Designing a nanobody against HesB

The target is HesB, an iron-sulfur cluster assembly protein from a Streptosporangiales bacterium. The site lies mostly on its beta strands, with help from nearby helix and loop residues.

Target sequence: MLALTDNAVSVIRQLASTTETPETTGVRIATSDEETLSLALAPEATDGDQVVENQGARVYLAGDAATLLNDRTLDAAVEEDGSVQFFVAPDAPETPQEG

Starting nanobody, 122 residues: QVQLQESGGGLVQAGGSLRLSCAASGSISSIDAMGWYRQAPGKEREFVATILPSGNIYYADSVKGRFTISRDNAKNTVYLQMNSLKPEDTAVYYCAVEKGVTYPGGGGYHYWGQGTQVTVSS

Modelled complex:
Amino acid sequence: MLALTDNAVSVIRQLASTTETPETTGVRIATSDEETLSLALAPEATDGDQVVENQGARVYLAGDAATLLNDRTLDAAVEEDGSVQFFVAPDAPETPQEG
Amino acid sequence: QVQLQESGGGLVQAGGSLRLSCAASGSISSIDAMGWYRQAPGKEREFVATILPSGNIYYADSVKGRFTISRDNAKNTVYLQMNSLKPEDTAVYYCAVEKGVTYPGGGGYHYWGQGTQVTVSS
């Protein structure tokens, strides 16, 4: 199952709450080009999605993304222009968190 | 384009230390992840260490406690301090810059250096 860092949780919650969106809103991750990821807000899970929820942050994983990201860790960073980037760590989280 | 230049590799006896450096240039910013991978002959390239823009640091289990990654954002340079080296650490070490997956959208680009040989003799 995909793990979320505290940064990822915070960013996902912020993204889901910046508009009047359903309480089930989360970030959906799918593969777009075999092993390239695509991310977008989704108001709810699509049939067959794996649901990852941590402290109010929701991630919906399409089937191929769920396989690819299994036992990985999702982290996040915000660029100077306000855009968000996500990083997938190759192993389980074992690093101290600093915000 | 990102250009990566590794240095600091060499031959060292088991128990010794080496410090690798990698300077990045081109389309690089402080929000890019930087890290190290290695490839021994006949094996797949494996993860060693990465430092993310968040400040989070990840290590492979095989190097945890012996290797330390750090970065100098002003110089766009990442370092790998390798202590207590073992013959199993023998490999070509590659510096990597990772552009994150952009939201909304996608991505996840990696740029690789040419590698620097580290050889640990018993």

All structures and binding outcomes here are computed rather than measured. Numbering runs sequentially along each chain, not by an antibody scheme, and residues belong to the binder unless marked as the target's. Each step edits the baseline, the best design so far.

In the binding loops, Ile31 of CDR1 rests against target Glu79 and Gln85, and Gly107 of CDR3 shares a backbone hydrogen bond with target Leu37. What is the expected outcome of Ile31Tyr with Gly107Leu? Probably diminished binding, so both edits are dropped. No reliable complex emerges to show which larger side chain is responsible.

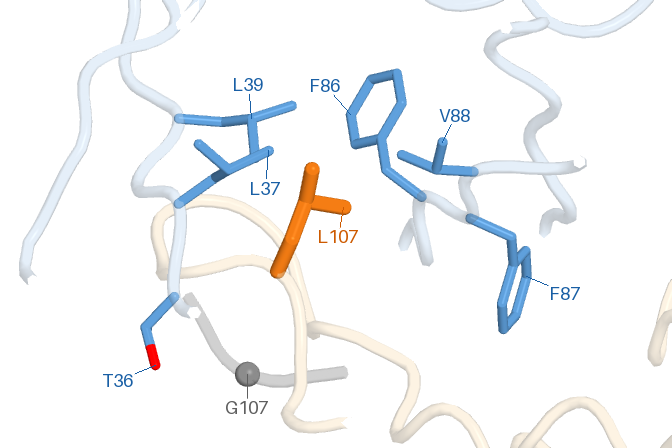
Gly107Leu near target Leu37 and Phe86, with the old side chain gray, the new one orange and target residues blue. Each close-up shows one of several predicted models, with close polar atoms joined by dashes; some don't hold up in repeat predictions, and the text doesn't count them.

Asn56 in CDR2 hydrogen-bonds to target Asp75, while Thr102 in CDR3 grazes target Val84 and Gln85. Does Asn56His with Thr102Phe help or harm? It harms predicted binding, and the baseline stays. The binder's placement is uncertain, leaving the cause open.

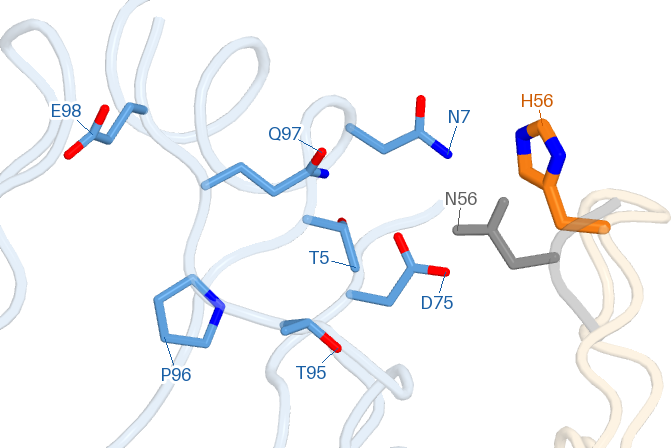
Asn56His near target Thr5, Asn7 and Asp75.

Leu52 in CDR2 lies against target Asp75 and Phe87, and Pro104 in CDR3 brushes target Leu39. Are Leu52Ala and Pro104Ala likely to make the binder stickier? No, likely less sticky, so neither is kept. Lost packing or a looser loop could be responsible, but there is no dependable structure to check.

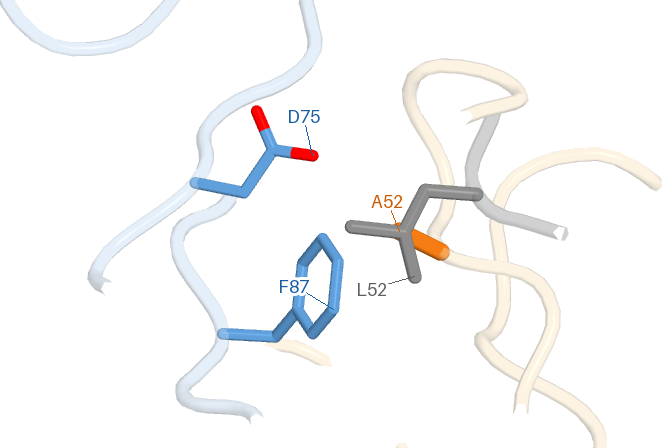
Leu52Ala beside target Asp75 and Phe87.

Tyr58 in CDR2 touches target Ala89 and Pro93. Val101 in CDR3 sits among target Leu37, Leu39 and Phe86, pairing backbones with the last. What should Tyr58Asn with Val101Leu do? Probably weaken binding, and the pair is discarded. The modelled complex is too uncertain to explain why.

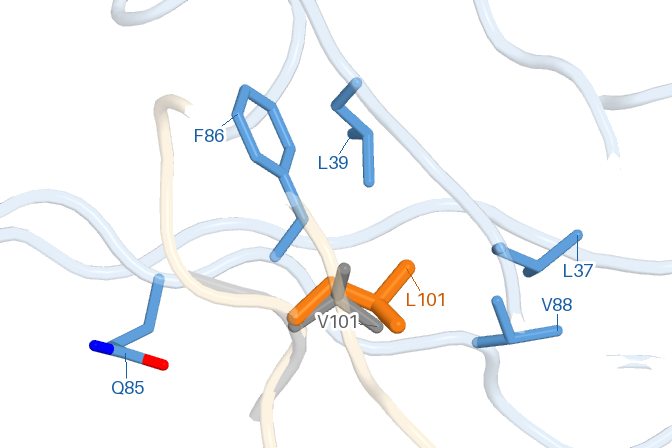
Val101Leu among target Leu37, Leu39 and Phe86.

Ile57 in CDR2 has no lasting target contact, whereas Gly105 in CDR3 bonds to the backbone of target Leu39. Do Ile57Trp and Gly105Asn help or harm? They are predicted to harm, and both are dropped. No trustworthy arrangement is found, so neither edit can be singled out.

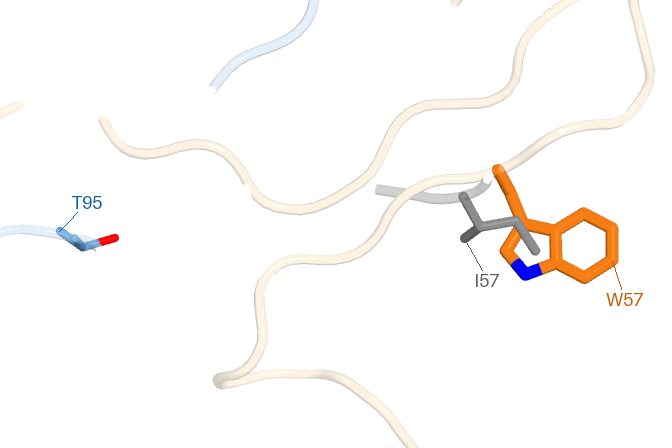
Ile57Trp near target Thr95.

Asn56 bonds to target Asp75, and Val101 meets the hydrophobic patch of target Leu37, Leu39 and Phe86. Would Asn56His with Val101Ser make the binder stickier? No, binding is likely about unchanged, and the baseline stands. His56 leans on target Thr5, while Ser101 loses the packing but keeps its backbone bond. Gly107 releases target Leu37, but Ile31 reaches target Ala77 and Ser54 adds a backbone hydrogen bond to target Asp75, perhaps compensating. Tolerance of His56 here casts suspicion on Thr102Phe in the earlier pair.

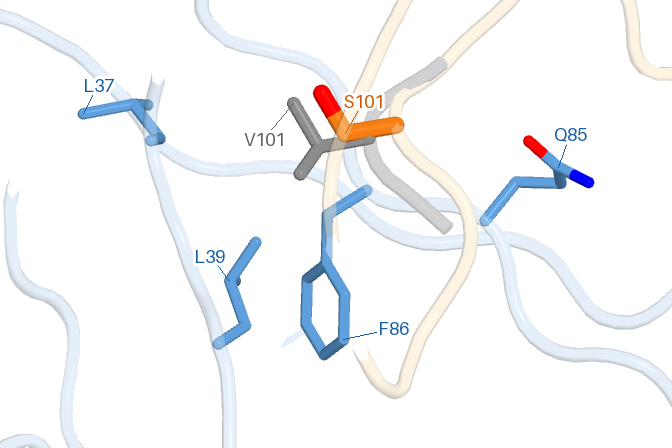
Val101Ser beside target Leu37, Leu39 and Phe86.

Tyr103 in CDR3 nestles among target Leu15, Leu39, Ala40, Val84 and Phe86. Its backbone bonds to target Val84, as Gly105's does to target Leu39. What is expected of Tyr103Phe with Gly105Pro? Probably little change, so neither is adopted. Phe103 gains target Leu41 but loses target Val84 and Phe86, and Thr102 settles against target Gln85. Backbone bonds vanish at 103, 107 and 105, where proline has no amide hydrogen to donate. The contacts do not explain why this costs so little.

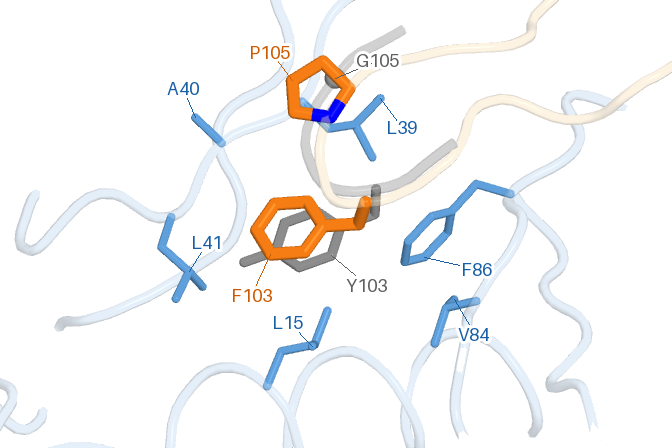
Tyr103Phe and Gly105Pro near target Leu15, Leu39 and Leu41.

Val101 occupies the hydrophobic patch, and Thr102 only skims target Val84 and Gln85. Do Val101Ile and Thr102Ile help or harm? Neither, really, by prediction, so the baseline holds. Ile101 keeps its backbone bond and both target leucines but loses packing with target Phe86, while Ile102 presses on target Gln85. Both edits preserve beta branching, which may preserve the loop's shape.

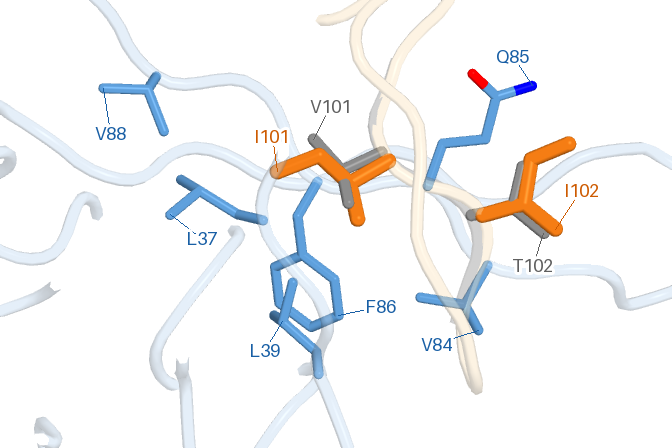
Val101Ile and Thr102Ile beside target Leu37, Leu39 and Gln85.

Tyr103 fills the pocket around target Leu15 and Phe86, and Gly107 bonds to target Leu37. Are Tyr103Gln and Gly107Leu likely to make the binder stickier? No, likely less sticky, and they are set aside. No credible complex results. Polar glutamine plausibly suits this oily pocket poorly, although Gly107Leu also featured in an earlier loss.

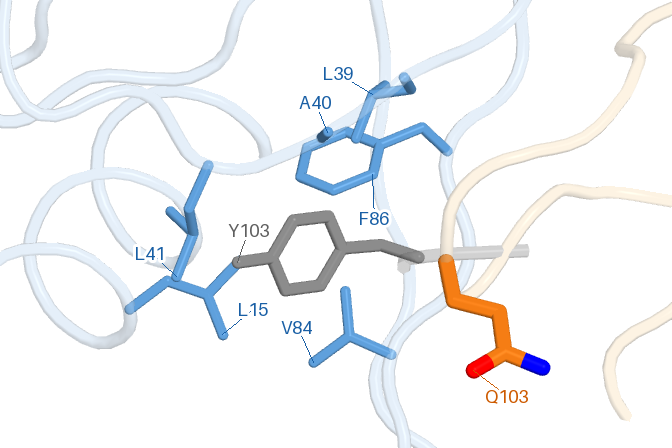
Tyr103Gln among target Leu15, Leu39 and Phe86.

Ile31 touches target Glu79 and Gln85, while Ile57 has no steady partner. What is the expected outcome of Ile31Phe with Ile57Gln? Probably similar binding, leaving the baseline in place. Phe31 retains only target Glu79, and Gln57 remains unengaged, suggesting that both positions have some latitude.

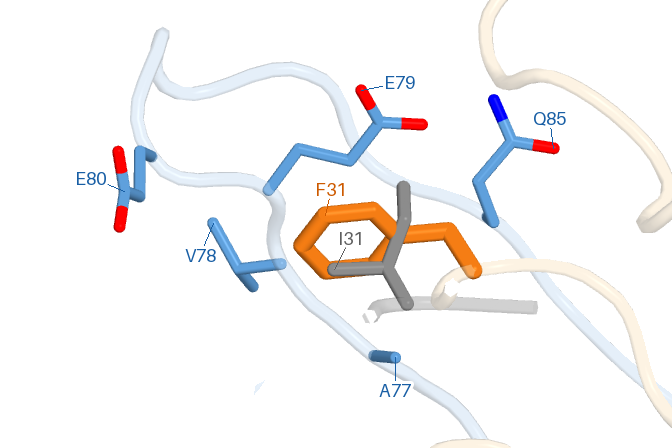
Ile31Phe near target Glu79 and Gln85.

Val101 contacts target Leu37, Leu39 and Phe86. Does Val101Leu alone help or harm? Neither, according to the prediction, and valine stays. Leucine reproduces the packing and the backbone bond. Its earlier loss alongside Tyr58Asn therefore probably comes from that edit or from the combination.

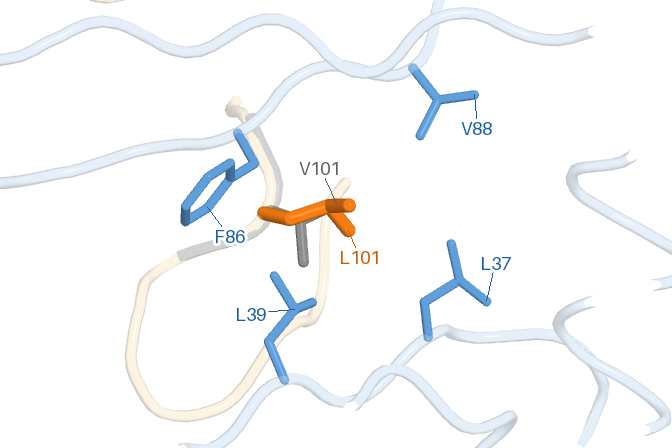
Val101Leu beside target Leu37, Leu39, Phe86 and Val88.

Ala33 in CDR1 sits against target Phe87. Is Ala33Gly likely to make the binder stickier? No, binding is likely much the same, and alanine remains. Glycine hardly reaches the ring, so the methyl group seems to contribute little.

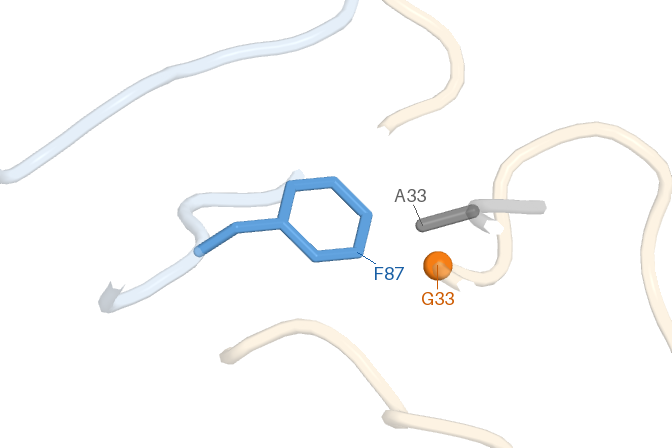
Ala33Gly beside target Phe87.

Tyr58 rests on target Ala89 and Pro93, and Val101 on the hydrophobic patch. What is expected of Tyr58Phe with Val101Tyr? Probably improved binding, and both enter the baseline. Phe58 meets target Thr73 and Ala89, while Tyr101 keeps valine's contacts and extends to target Val88. Tyr103 gains a hydrogen bond to the backbone of target Leu41, and Gly107 loses its bond to target Leu37. Fuller coverage of the patch may help, though the step does not separate the edits.

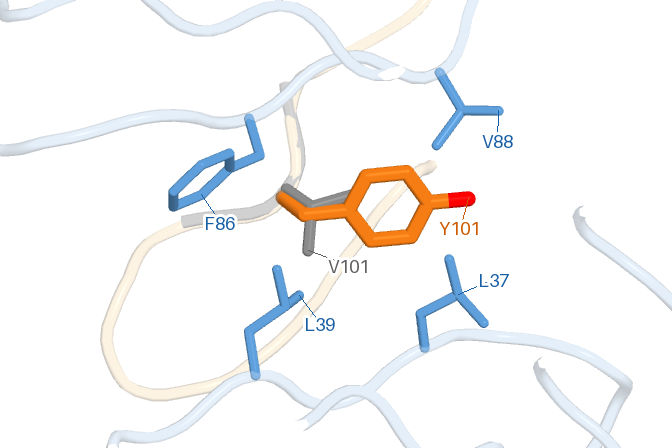
Val101Tyr among target Leu37, Leu39, Phe86 and Val88.

Tyr103 now bonds to target Leu41 from within its pocket. Does Tyr103Phe alone help or harm? It helps predicted binding and is carried forward. Phe103 gives up that bond, keeps its other contacts and adds packing against target Val27 and Leu41. Without the hydroxyl, the ring probably fits these nonpolar surroundings better. Gly105Pro or the different baseline may have hidden this benefit earlier.

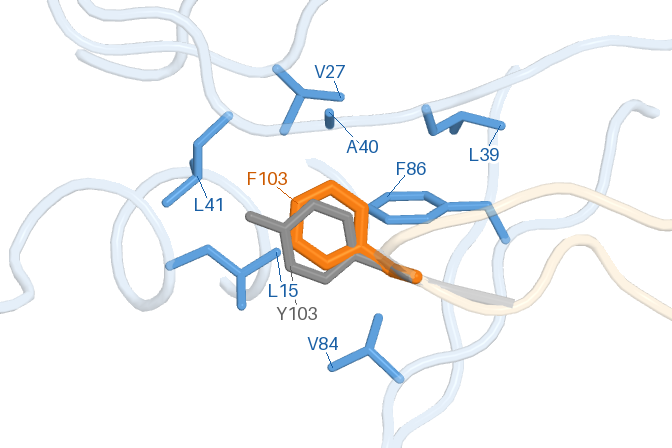
Tyr103Phe among target Leu15, Val27, Leu41 and Phe86.

Phe58 touches target Thr73 and Ala89, and Tyr101 covers the patch out to target Val88. Would Phe58Thr with Tyr101Phe make the binder stickier? No, likely far less sticky, and both are rejected. There is no reliable structure to inspect. Both steps that remove the ring at 58 fare worse, hinting that it matters, but losing the hydroxyl at 101 could also contribute.

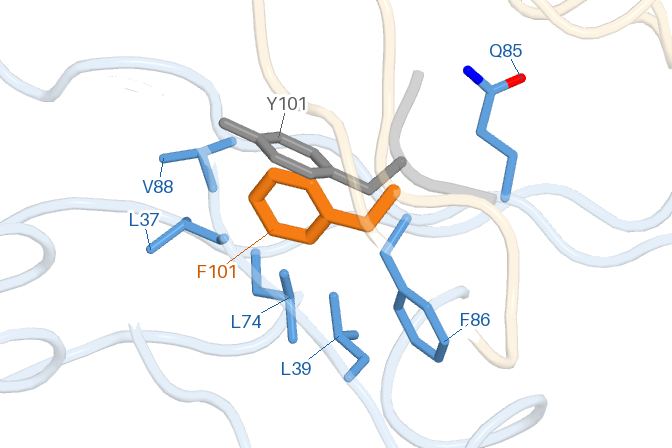
Tyr101Phe near target Leu37, Leu39, Phe86 and Val88.

Glu98 in CDR3 lightly touches target Phe87 and Val88, and Thr102 now hydrogen-bonds to target Gln85. What should Glu98Arg with Thr102Lys do? Probably improve binding, so both are kept. Arg98 forms a salt bridge with target Asp91 and a hydrogen bond to the backbone of target Val88. His110 also bonds to that aspartate, while Lys102 merely grazes target Val84 and Tyr101 leaves target Val88. Reversing a negative charge near an acidic residue is a plausible reason, though neither edit is tested alone.

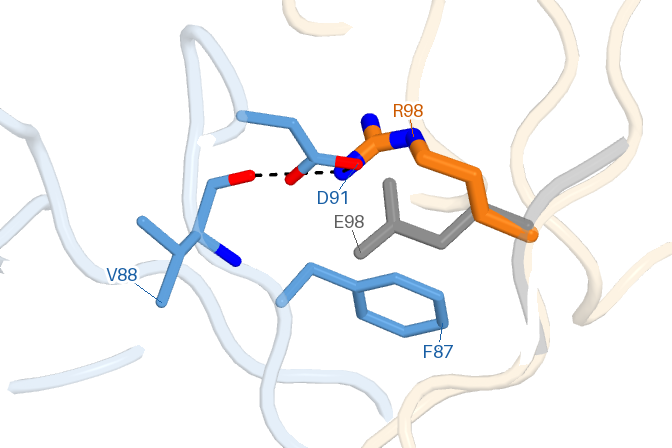
Glu98Arg near target Phe87, Val88 and Asp91.

In CDR3, Gly107 now just brushes target Thr36 and Leu37, and Gly108 has no stable contact. Do Gly107Ala and Gly108Glu help or harm? They are predicted to help and join the baseline. Their own contacts do not explain it: Ala107 has no steady partner, and Glu108 lies near the like charge of target Asp91. The effect may be indirect, since Pro104 now meets target Ala40, Trp112 meets target Gln97, and Ser54 gains a backbone hydrogen bond to target Asp75.

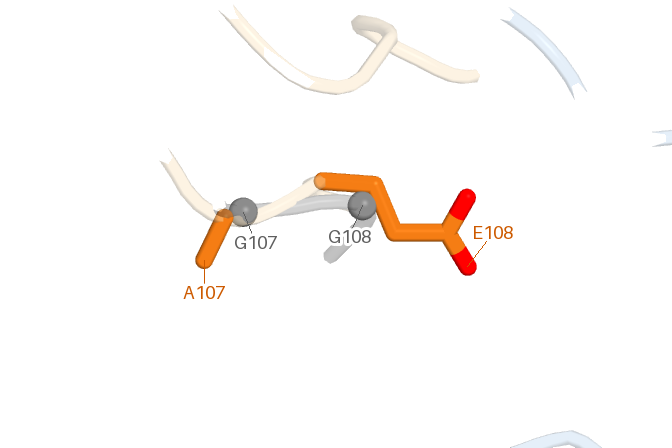
Gly107Ala and Gly108Glu, with no target residue near enough to draw.

Asp32 in CDR1 skims target Gln85 and Phe87, as Gly106 in CDR3 does target Leu37. Are Asp32Ser and Gly106Tyr likely to make the binder stickier? No, likely less sticky, so both are dropped. Ser32 makes no lasting contact, and Tyr106 lies on target Thr36 and Ser38. Tyr109 reaches target Glu98, and Asn56 gains a bond to target Asp75 as Ser54 loses its backbone bond there. The loop may need glycine's flexibility, but the contacts give no clear answer.

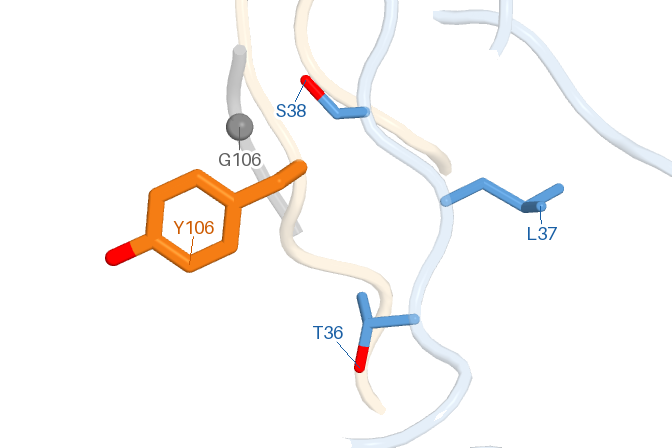
Gly106Tyr beside target Thr36, Leu37 and Ser38.

Ser54 in CDR2 touches target Asn7 and hydrogen-bonds to target Asp75, while His110 in CDR3 bonds to target Asp91. What is the expected outcome of Ser54His with His110Lys? Probably improved binding, and both are adopted. His54 trades serine's bonds for packing against target Asn7 and Ala77, and Lys110 forms a salt bridge with target Asp91. Asn56 regains target Asp75, Leu52 exchanges target Ala89 for target Phe87, and Ile31 leaves target Ala77. Lysine is more reliably charged than histidine, which may suit the aspartate, but either edit could carry the gain.

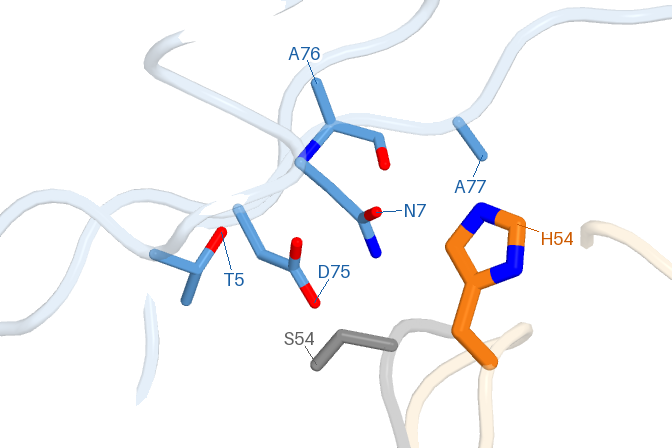
Ser54His near target Asn7, Asp75 and Ala77.

This baseline is the best design overall, with a confidently modelled interface and far better predicted binding than the start. It carries Ser54His, Tyr58Phe, Glu98Arg, Val101Tyr, Thr102Lys, Tyr103Phe, Gly107Ala, Gly108Glu and His110Lys.

Final sequence: QVQLQESGGGLVQAGGSLRLSCAASGSISSIDAMGWYRQAPGKEREFVATILPHGNIFYADSVKGRFTISRDNAKNTVYLQMNSLKPEDTAVYYCAVRKGYKFPGGAEYKYWGQGTQVTVSS

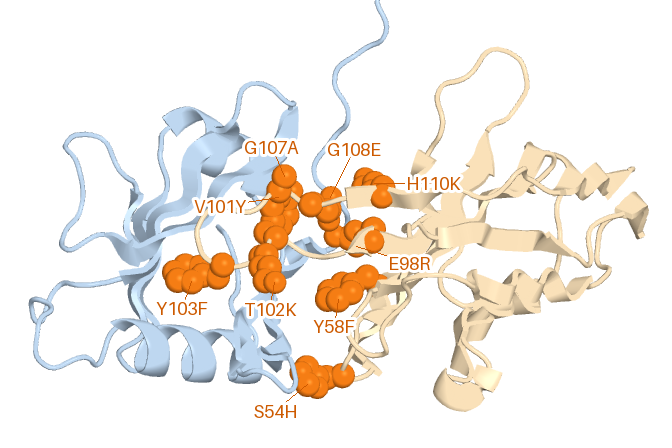
The final complex, with the target pale blue, the binder pale orange and the changed side chains as orange spheres.

The predictions favor a CDR3 whose backbone at 101, 103 and 105 pairs with target Phe86, Val84 and Leu39, respectively. The clearest side-chain preference is phenylalanine over tyrosine at 103, in the pocket lined by target Leu15, Val27 and Leu41. Position 101 tolerates several side chains, with tyrosine in the best design. Positive residues at 98 and 110 appear to suit target Asp91. In CDR2, the favored arrangement has leucine at 52 against target Phe87, histidine at 54 by target Asn7, a hydrogen-bond donor at 56 for target Asp75, and an aromatic ring at 58 by target Ala89.

The warnings are tentative because they come from paired edits. The predictions chiefly disfavor small polar residues at 58, alanine at 52, glutamine at 103, phenylalanine at 102, and bulky side chains at 106 or 107.